Researcher: How does the starting antibody Fv sit on its target, a tautomerase family protein from Pseudomonadota?

Target: MPLVRISLLRGKSRAYRNAIAENVYQALRERFNVPEDDRFMVITEHDPEELIFSRSYMGMARTDDFVLIQLTVSNTRTQAQKNALYARIVERLQQDPGIAPDDVMISLVEGDKGNWSFGQGLAQYVM

Starting design: VH: EVQLVQSGAEVKKPGSSVKVSCKASGGDFRQHYMSWVRQAPGQGLEWMGVILPMFGTTDYAQKFQGRVTITADESTSTAYMELSSLRSEDTAVYYCARMNYSTSSDEPSYWGQGTLVTVSS VL: NFMLTQPHSVSESPGKTVTISCTRSSGDIKAWGVQWYQQRPGSAPTTVIYRGDKRPSGVPDRFSGSIDSSSNSASLTISGLKTEDEADYYCQSIDAVTQSFVFGGGTKLTVL

This is the structural model for those sequences.
Amino acid sequence: MPLVRISLLRGKSRAYRNAIAENVYQALRERFNVPEDDRFMVITEHDPEELIFSRSYMGMARTDDFVLIQLTVSNTRTQAQKNALYARIVERLQQDPGIAPDDVMISLVEGDKGNWSFGQGLAQYVM
Amino acid sequence: EVQLVQSGAEVKKPGSSVKVSCKASGGDFRQHYMSWVRQAPGQGLEWMGVILPMFGTTDYAQKFQGRVTITADESTSTAYMELSSLRSEDTAVYYCARMNYSTSSDEPSYWGQGTLVTVSS
Amino acid sequence: NFMLTQPHSVSESPGKTVTISCTRSSGDIKAWGVQWYQQRPGSAPTTVIYRGDKRPSGVPDRFSGSIDSSSNSASLTISGLKTEDEADYYCQSIDAVTQSFVFGGGTKLTVL
Repeated sequence: MPLVRISLLRGKSRAYRNAIAENVYQALRERFNVPEDDRFMVITEHDPEELIFSRSYMGMARTDDFVLIQLTVSNTRTQAQKNALYARIVERLQQDPGIAPDDVMISLVEGDKGNWSFGQGLAQYVM
Repeated sequence: EVQLVQSGAEVKKPGSSVKVSCKASGGDFRQHYMSWVRQAPGQGLEWMGVILPMFGTTDYAQKFQGRVTITADESTSTAYMELSSLRSEDTAVYYCARMNYSTSSDEPSYWGQGTLVTVSS
Repeated sequence: NFMLTQPHSVSESPGKTVTISCTRSSGDIKAWGVQWYQQRPGSAPTTVIYRGDKRPSGVPDRFSGSIDSSSNSASLTISGLKTEDEADYYCQSIDAVTQSFVFGGGTKLTVL
């Protein structure tokens, strides 16, 4: 169960934003074997005062096309699988909608099965 | 702008170790990856490994795993590569290089002048 | 994990144009970029093209680079060949999964 939050600056078209969401989801399917209906994503646009990021941290050359992708996933994957996911997201986003790799920042947070409640106030994965 | 200056040539016996230094100037040493690349006589460029000085994190090519140790000293802006259990086929020129991971940066890669290491009996 | 494939050697006459290819076996060459290095005998490599098509300051404009996404390849083109261009040329890209740098096997350019 990946939960995905995508943050970018205001000013991109719906098609652009949908391309980001679709390609992140497809990368999760390809590299984390996420099932077809296991799709939970939030896209938020920000004014410049509300999305603050370094243009140059770790030698990056970032632009206003910067996108922050936050992933909450189960703690069942190796570092190699995570690296493959990061790489695949970047490849897909550079192809469509055309975001440079330096503009794609990914933060991944892992949790145990008990850290999800899908509804009803219950932890379905540990029942 | 970025300059990489390596230690001088060395002659070593088989079974010994060599430690090559690479002093960087003109940049933020701790936040940039430093690679080591070697070239045997008449051969191509062979990537050995990399360090990120900020965290001391390293990654080594499979061929050198267990024989190579890459370190960095932030206080002197110097990276080091140590290769142990030397064999005659380790005779090569060893380069440090600041290779660019960024696909959007206006900075090219920077190379040290190279250090000849000769392994002979 | 991938390979960069270059021709072993190329030759051409002074004043002519040569193209050196670099084909990436897997992963998108456009996404990860390509560096091109020139190495003259007895010298350290120097960058002649970065990010597939950019020239560092001081590199003559007769050096150019391009990316062909359909063949997943990069090309280094040298026009108006001079005898001083006789060197070994290497392409290089990034393996994002292993977080390593990968070199092509090198191409020996002979200017006849």

Modeller: HC and LC mark the binder's heavy and light chains, each numbered sequentially; unprefixed residues are the target's. In CDR-L1, LC Trp32 lies against helix residues Ala87, Val90 and Glu91, hydrogen-bonding to the last. LC Asp28 and LC Ala31 also meet Glu91, while CDR-L3 reaches Asn83 and Ala84. HC Leu52 rests on loop residue Met58, and CDR-H3 meets Asp102. These structures and all binding effects are predictions; none of the binders was made or tested.

Researcher: Trial 1 combines HC Met34 to Ile, HC Asn100 to Ala, LC Ala31 to Val and LC Trp32 to Tyr. What happens?

Modeller: A predicted loss, with no reliable placement of the variant. Neither HC residue had a steady contact, whereas both LC residues lay against the helix. Tyrosine may cover Ala87 and Val90 less well than the larger tryptophan, but no substitution is isolated.

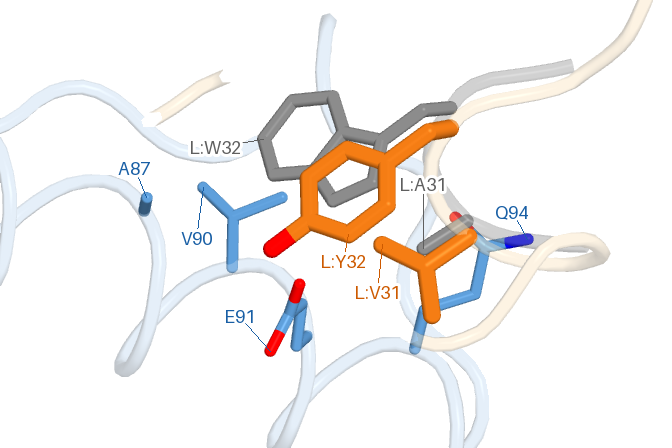
LC Trp32 to Tyr and LC Ala31 to Val, overlaid on the earlier pose near Ala87, Val90, Glu91 and Gln94, with old side chains gray, new ones orange and target residues blue. Throughout, dashed lines are the polar contacts of just the one model drawn; some don't hold up in repeat predictions, and the text doesn't count them.

Researcher: And trial 2, LC Val97 to Thr?

Modeller: It is predicted to bind more weakly. This CDR-L3 valine touched Ala84, and its backbone hydrogen-bonded to Asn83. Threonine replaces a methyl with a hydroxyl, which may suit that spot less well, though the new pose is too uncertain to tell.

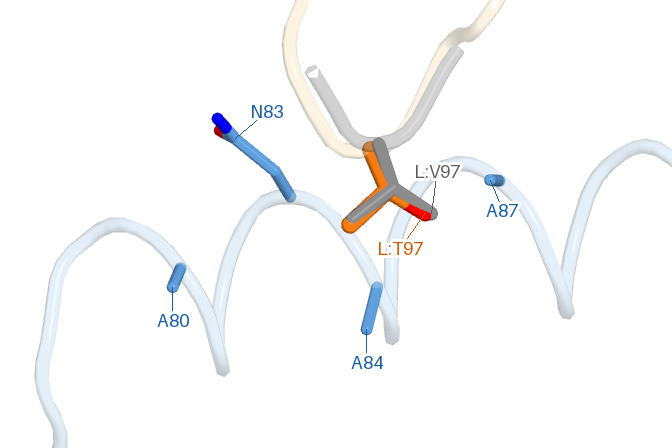
LC Val97 to Thr beside Asn83 and Ala84.

Researcher: What does LC Lys30 to Ser do in trial 3?

Modeller: The modelled interface deteriorates, leaving no dependable pose. The lysine bonded to Gln94 through its backbone, which serine could also do, so that contact doesn't explain the result.

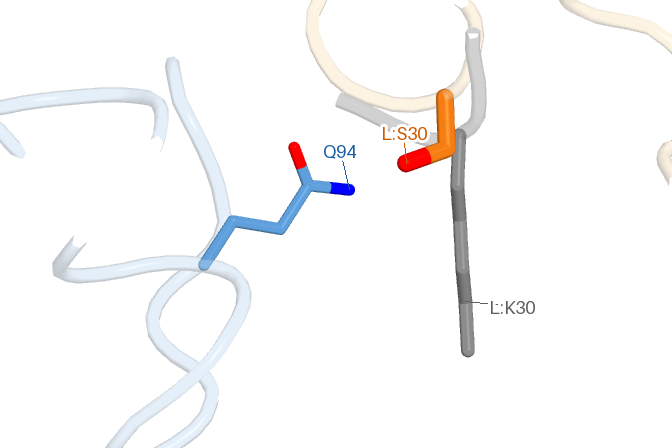
LC Lys30 to Ser next to Gln94.

Researcher: Trial 4 brings HC Thr103 to Ala, HC Ser104 to Asp, LC Gly27 to Glu and LC Ala31 to Val.

Modeller: Predicted binding is essentially unchanged, so the starting sequence remains the working design. LC Val31 reaches Gln94 as well as Glu91, but HC Asp104 puts a negative charge beside Asp102, and LC Asp28 loses its hold on Glu91. The other two positions make glancing contact at most. Added packing and these costs may cancel.

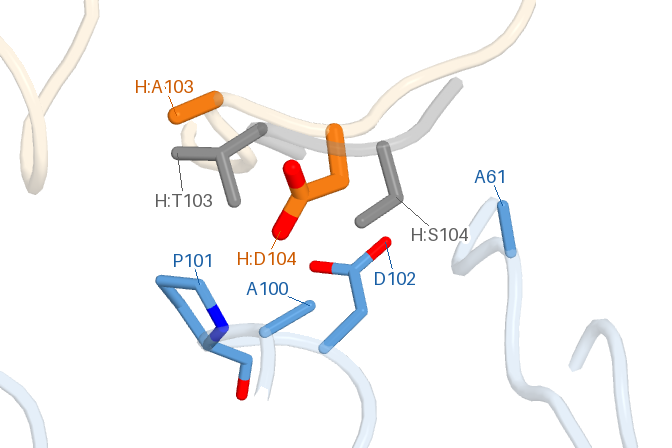
HC Ser104 to Asp and HC Thr103 to Ala near Pro101 and Asp102.

Researcher: What about trial 5: HC Gln31 to Asp, HC Ser102 to Phe, LC Gly27 to Arg and LC Lys30 to Phe?

Modeller: The predicted effect is negative, and the pose is unresolved. HC Ser102 hydrogen-bonded to Asp102, which a phenylalanine side chain cannot do. That is a plausible cause, but the lysine beside Gln94 is also replaced, along with two residues at the interface's edge.

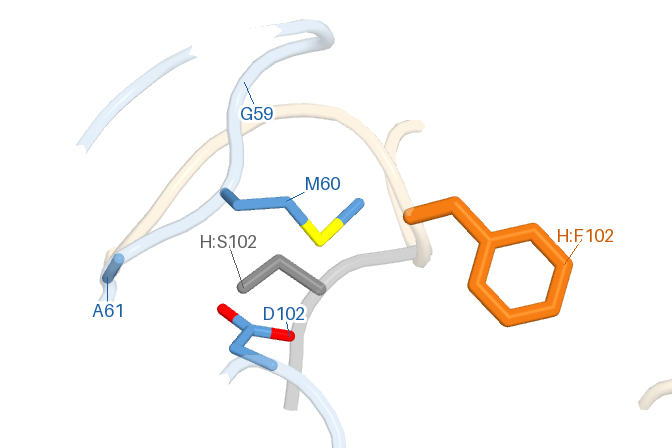
HC Ser102 to Phe with Gly59, Met60, Ala61 and Asp102.

Researcher: Trial 6 has HC Asp106 to Lys, LC Lys30 to Ala, LC Ala96 to Tyr and LC Val97 to Thr.

Modeller: A large predicted loss, without a trustworthy pose. The threonine was already unfavorable alone, as was another replacement of LC Lys30. LC Ala96 only grazed Asn83 and Ala87, and tyrosine might crowd them. The charge reversal at HC Asp106 affects no steady contact. Their shares cannot be separated.

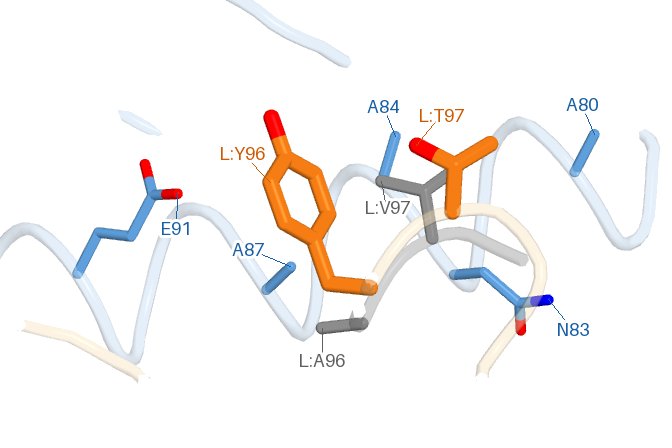
LC Val97 to Thr and LC Ala96 to Tyr near Asn83, Ala84 and Ala87.

Researcher: How does trial 7 fare, with LC Val97 to Phe and LC Gln99 to Ser?

Modeller: The variant is predicted to bind more weakly and cannot be placed with confidence. An aromatic ring may be too bulky where valine met Ala84, although shortening LC Gln99, which brushed Asn83, could also matter.

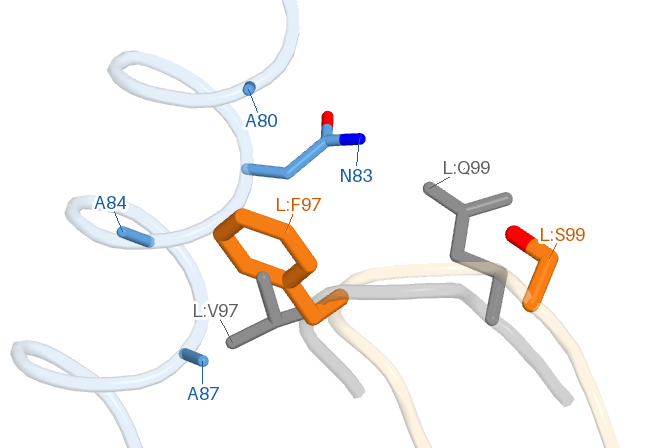
LC Val97 to Phe and LC Gln99 to Ser beside Asn83 and Ala84.

Researcher: Trial 8 pairs HC Gln31 to Phe with LC Ala31 to His.

Modeller: The modelled interface deteriorates. HC Gln31, in CDR-H1, skimmed Tyr57 and Met58, while LC Ala31 sat against Glu91. Either new ring might be hard to accommodate, but the variant's contacts are uncertain.

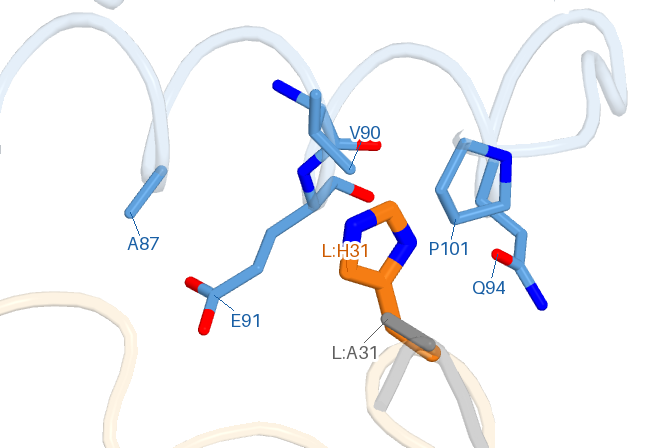
LC Ala31 to His, overlaid on the earlier pose near Val90, Glu91 and Gln94.

Researcher: And LC Val97 to Glu, in trial 9?

Modeller: A predicted gain, and this becomes the working design. Glutamate still rests on Ala84, though the backbone bond to Asn83 is absent here, so the local contacts don't explain the improvement. Its methylenes may supply packing while its charge suits the target's nearby Arg31, but no salt bridge is evident.

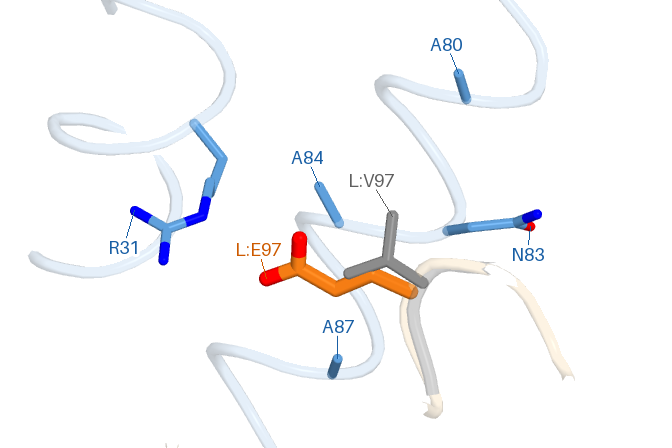
LC Val97 to Glu with the target's Arg31, Asn83 and Ala84.

Researcher: Trial 10 makes HC Glu107 to Asp and LC Glu97 to Val.

Modeller: The predicted effect is negative. Valine regains the Asn83 bond, but contacts vanish elsewhere: HC Met54 with Tyr57, LC Ala31 with Gln94, and LC Asp28's hydrogen bond to Gln95. HC position 107 has no steady contact either way, which suggests that LC Glu97 helps seat the whole binder.

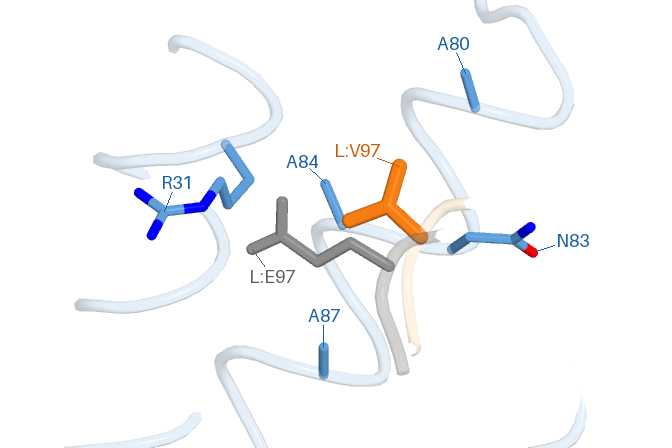
LC Glu97 to Val near the target's Arg31, Asn83 and Ala84.

Researcher: What follows from HC Asn100 to Pro with LC Glu97 to Val in trial 11?

Modeller: The modelled interface deteriorates sharply, and no clear pose emerges. Besides removing the favorable glutamate at Ala84, this puts proline where asparagine lightly touched Gly59. Proline restricts the backbone and may distort CDR-H3.

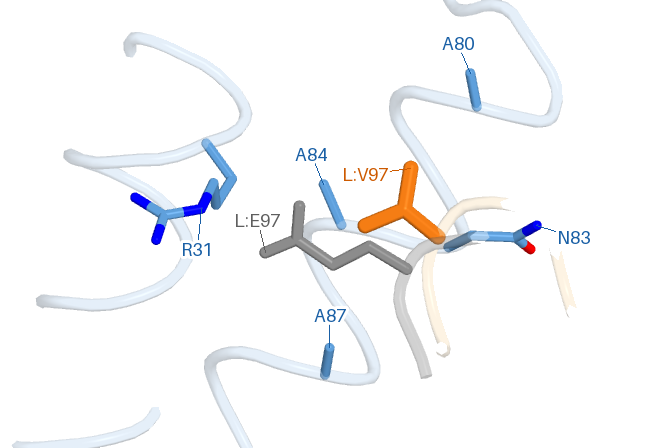
LC Glu97 to Val alongside Ala80, Asn83, Ala84 and Ala87.

Researcher: Trial 12 pairs HC Tyr33 to Phe with LC Ala31 to Val.

Modeller: It is predicted to bind more tightly, and both substitutions enter the working design. Valine meets Glu91 and Gln94, as alanine did, perhaps filling the space more snugly. HC position 33 loses a hydroxyl and has no steady target contact before or after. Either change could be responsible; the same valine accompanied a loss and a neutral result earlier.

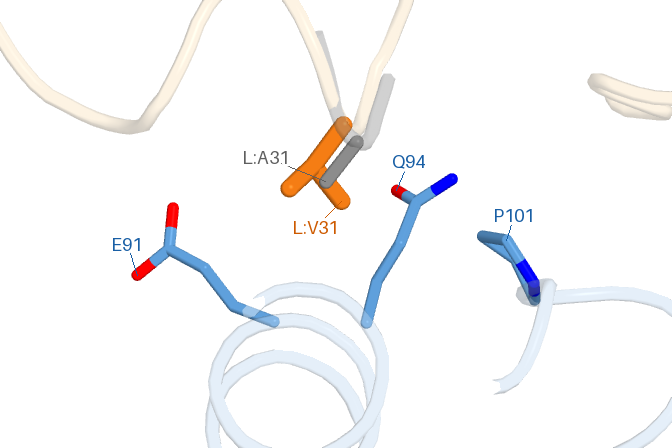
LC Ala31 to Val beside Glu91, Gln94 and Pro101.

Researcher: What about trial 13: HC Gln31 to Asn, HC Met54 to Leu, HC Thr57 to Ser and HC Glu107 to Asp?

Modeller: The modelled interface improves, and all four are carried forward. HC Gln31 had been hydrogen-bonding to the Met58 backbone; the shorter asparagine only grazes Met58 and Gly59. In CDR-H2, HC Leu54 keeps methionine's contact with Tyr57 but gives up Met58. The other two positions stay without steady contacts. The less flexible leucine may suit the aromatic ring, but the contacts don't account for the gain.

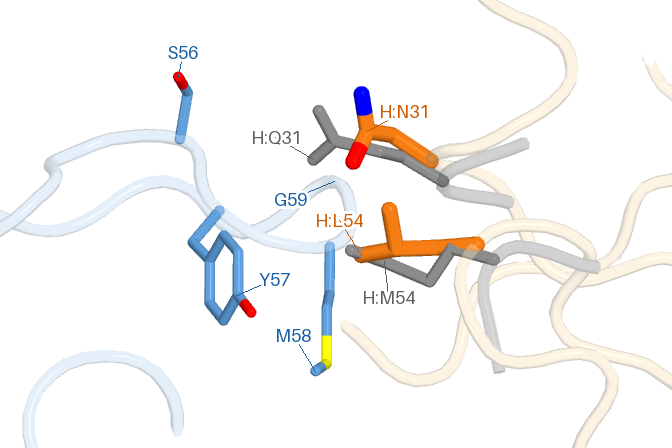
HC Gln31 to Asn and HC Met54 to Leu near Tyr57, Met58 and Gly59.

Researcher: Trial 14 combines HC Ser104 to Arg, HC Ser105 to Glu, LC Val31 to Met and LC Glu97 to Asp.

Modeller: The predicted effect is strongly negative, and the binder's placement becomes uncertain. Both serines lay by Asp102, where arginine may be too large and glutamate repelled. Methionine could crowd valine's place against Glu91 and Gln94. Aspartate shortens LC Glu97, which touched Ala84 and had recovered the backbone bond to Asn83. Any of these could contribute.

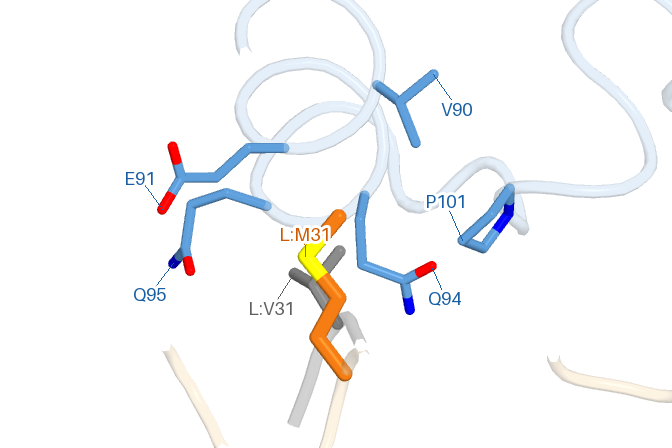
LC Val31 to Met with Val90, Glu91, Gln94 and Gln95.

Researcher: Which design comes out best overall?

Modeller: The working design from trial 13, a large predicted gain over the start. It carries HC Asn31, HC Phe33, HC Leu54, HC Ser57, HC Asp107, LC Val31 and LC Glu97.

Final design: VH: EVQLVQSGAEVKKPGSSVKVSCKASGGDFRNHFMSWVRQAPGQGLEWMGVILPLFGSTDYAQKFQGRVTITADESTSTAYMELSSLRSEDTAVYYCARMNYSTSSDDPSYWGQGTLVTVSS VL: NFMLTQPHSVSESPGKTVTISCTRSSGDIKVWGVQWYQQRPGSAPTTVIYRGDKRPSGVPDRFSGSIDSSSNSASLTISGLKTEDEADYYCQSIDAETQSFVFGGGTKLTVL

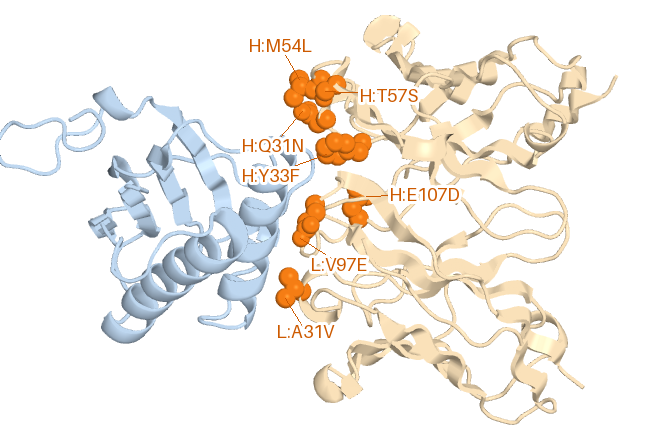
The whole final complex, target pale blue and binder pale orange, with side chains that differ from the start as orange spheres.

Researcher: What does this target want from a binder?

Modeller: Along the helix, the predictions favor a broad aromatic, LC Trp32, covering Ala87 and Val90 and hydrogen-bonding to Glu91. Beside it, compact LC Val31 fits against Glu91 and Gln94, while LC Asp28 bonds to Gln95 and, through its backbone, Glu91. At LC position 97, by Asn83 and Ala84, single substitutions favor glutamate over valine and valine over threonine.

On the target's loop, the favored design offers hydrophobic side chains: HC Leu52 and HC Phe55 on Met58, and HC Leu54 on Tyr57. Small, polar HC Ser102 and HC Ser104 meet Asp102.

The predictions also favor keeping LC Lys30, although it has no steady contact in the final model. More tentatively, since these substitutions came in groups, they argue against bulk or negative charge beside Asp102, large side chains at LC positions 31 and 96, phenylalanine or aspartate at LC position 97, and proline at HC position 100.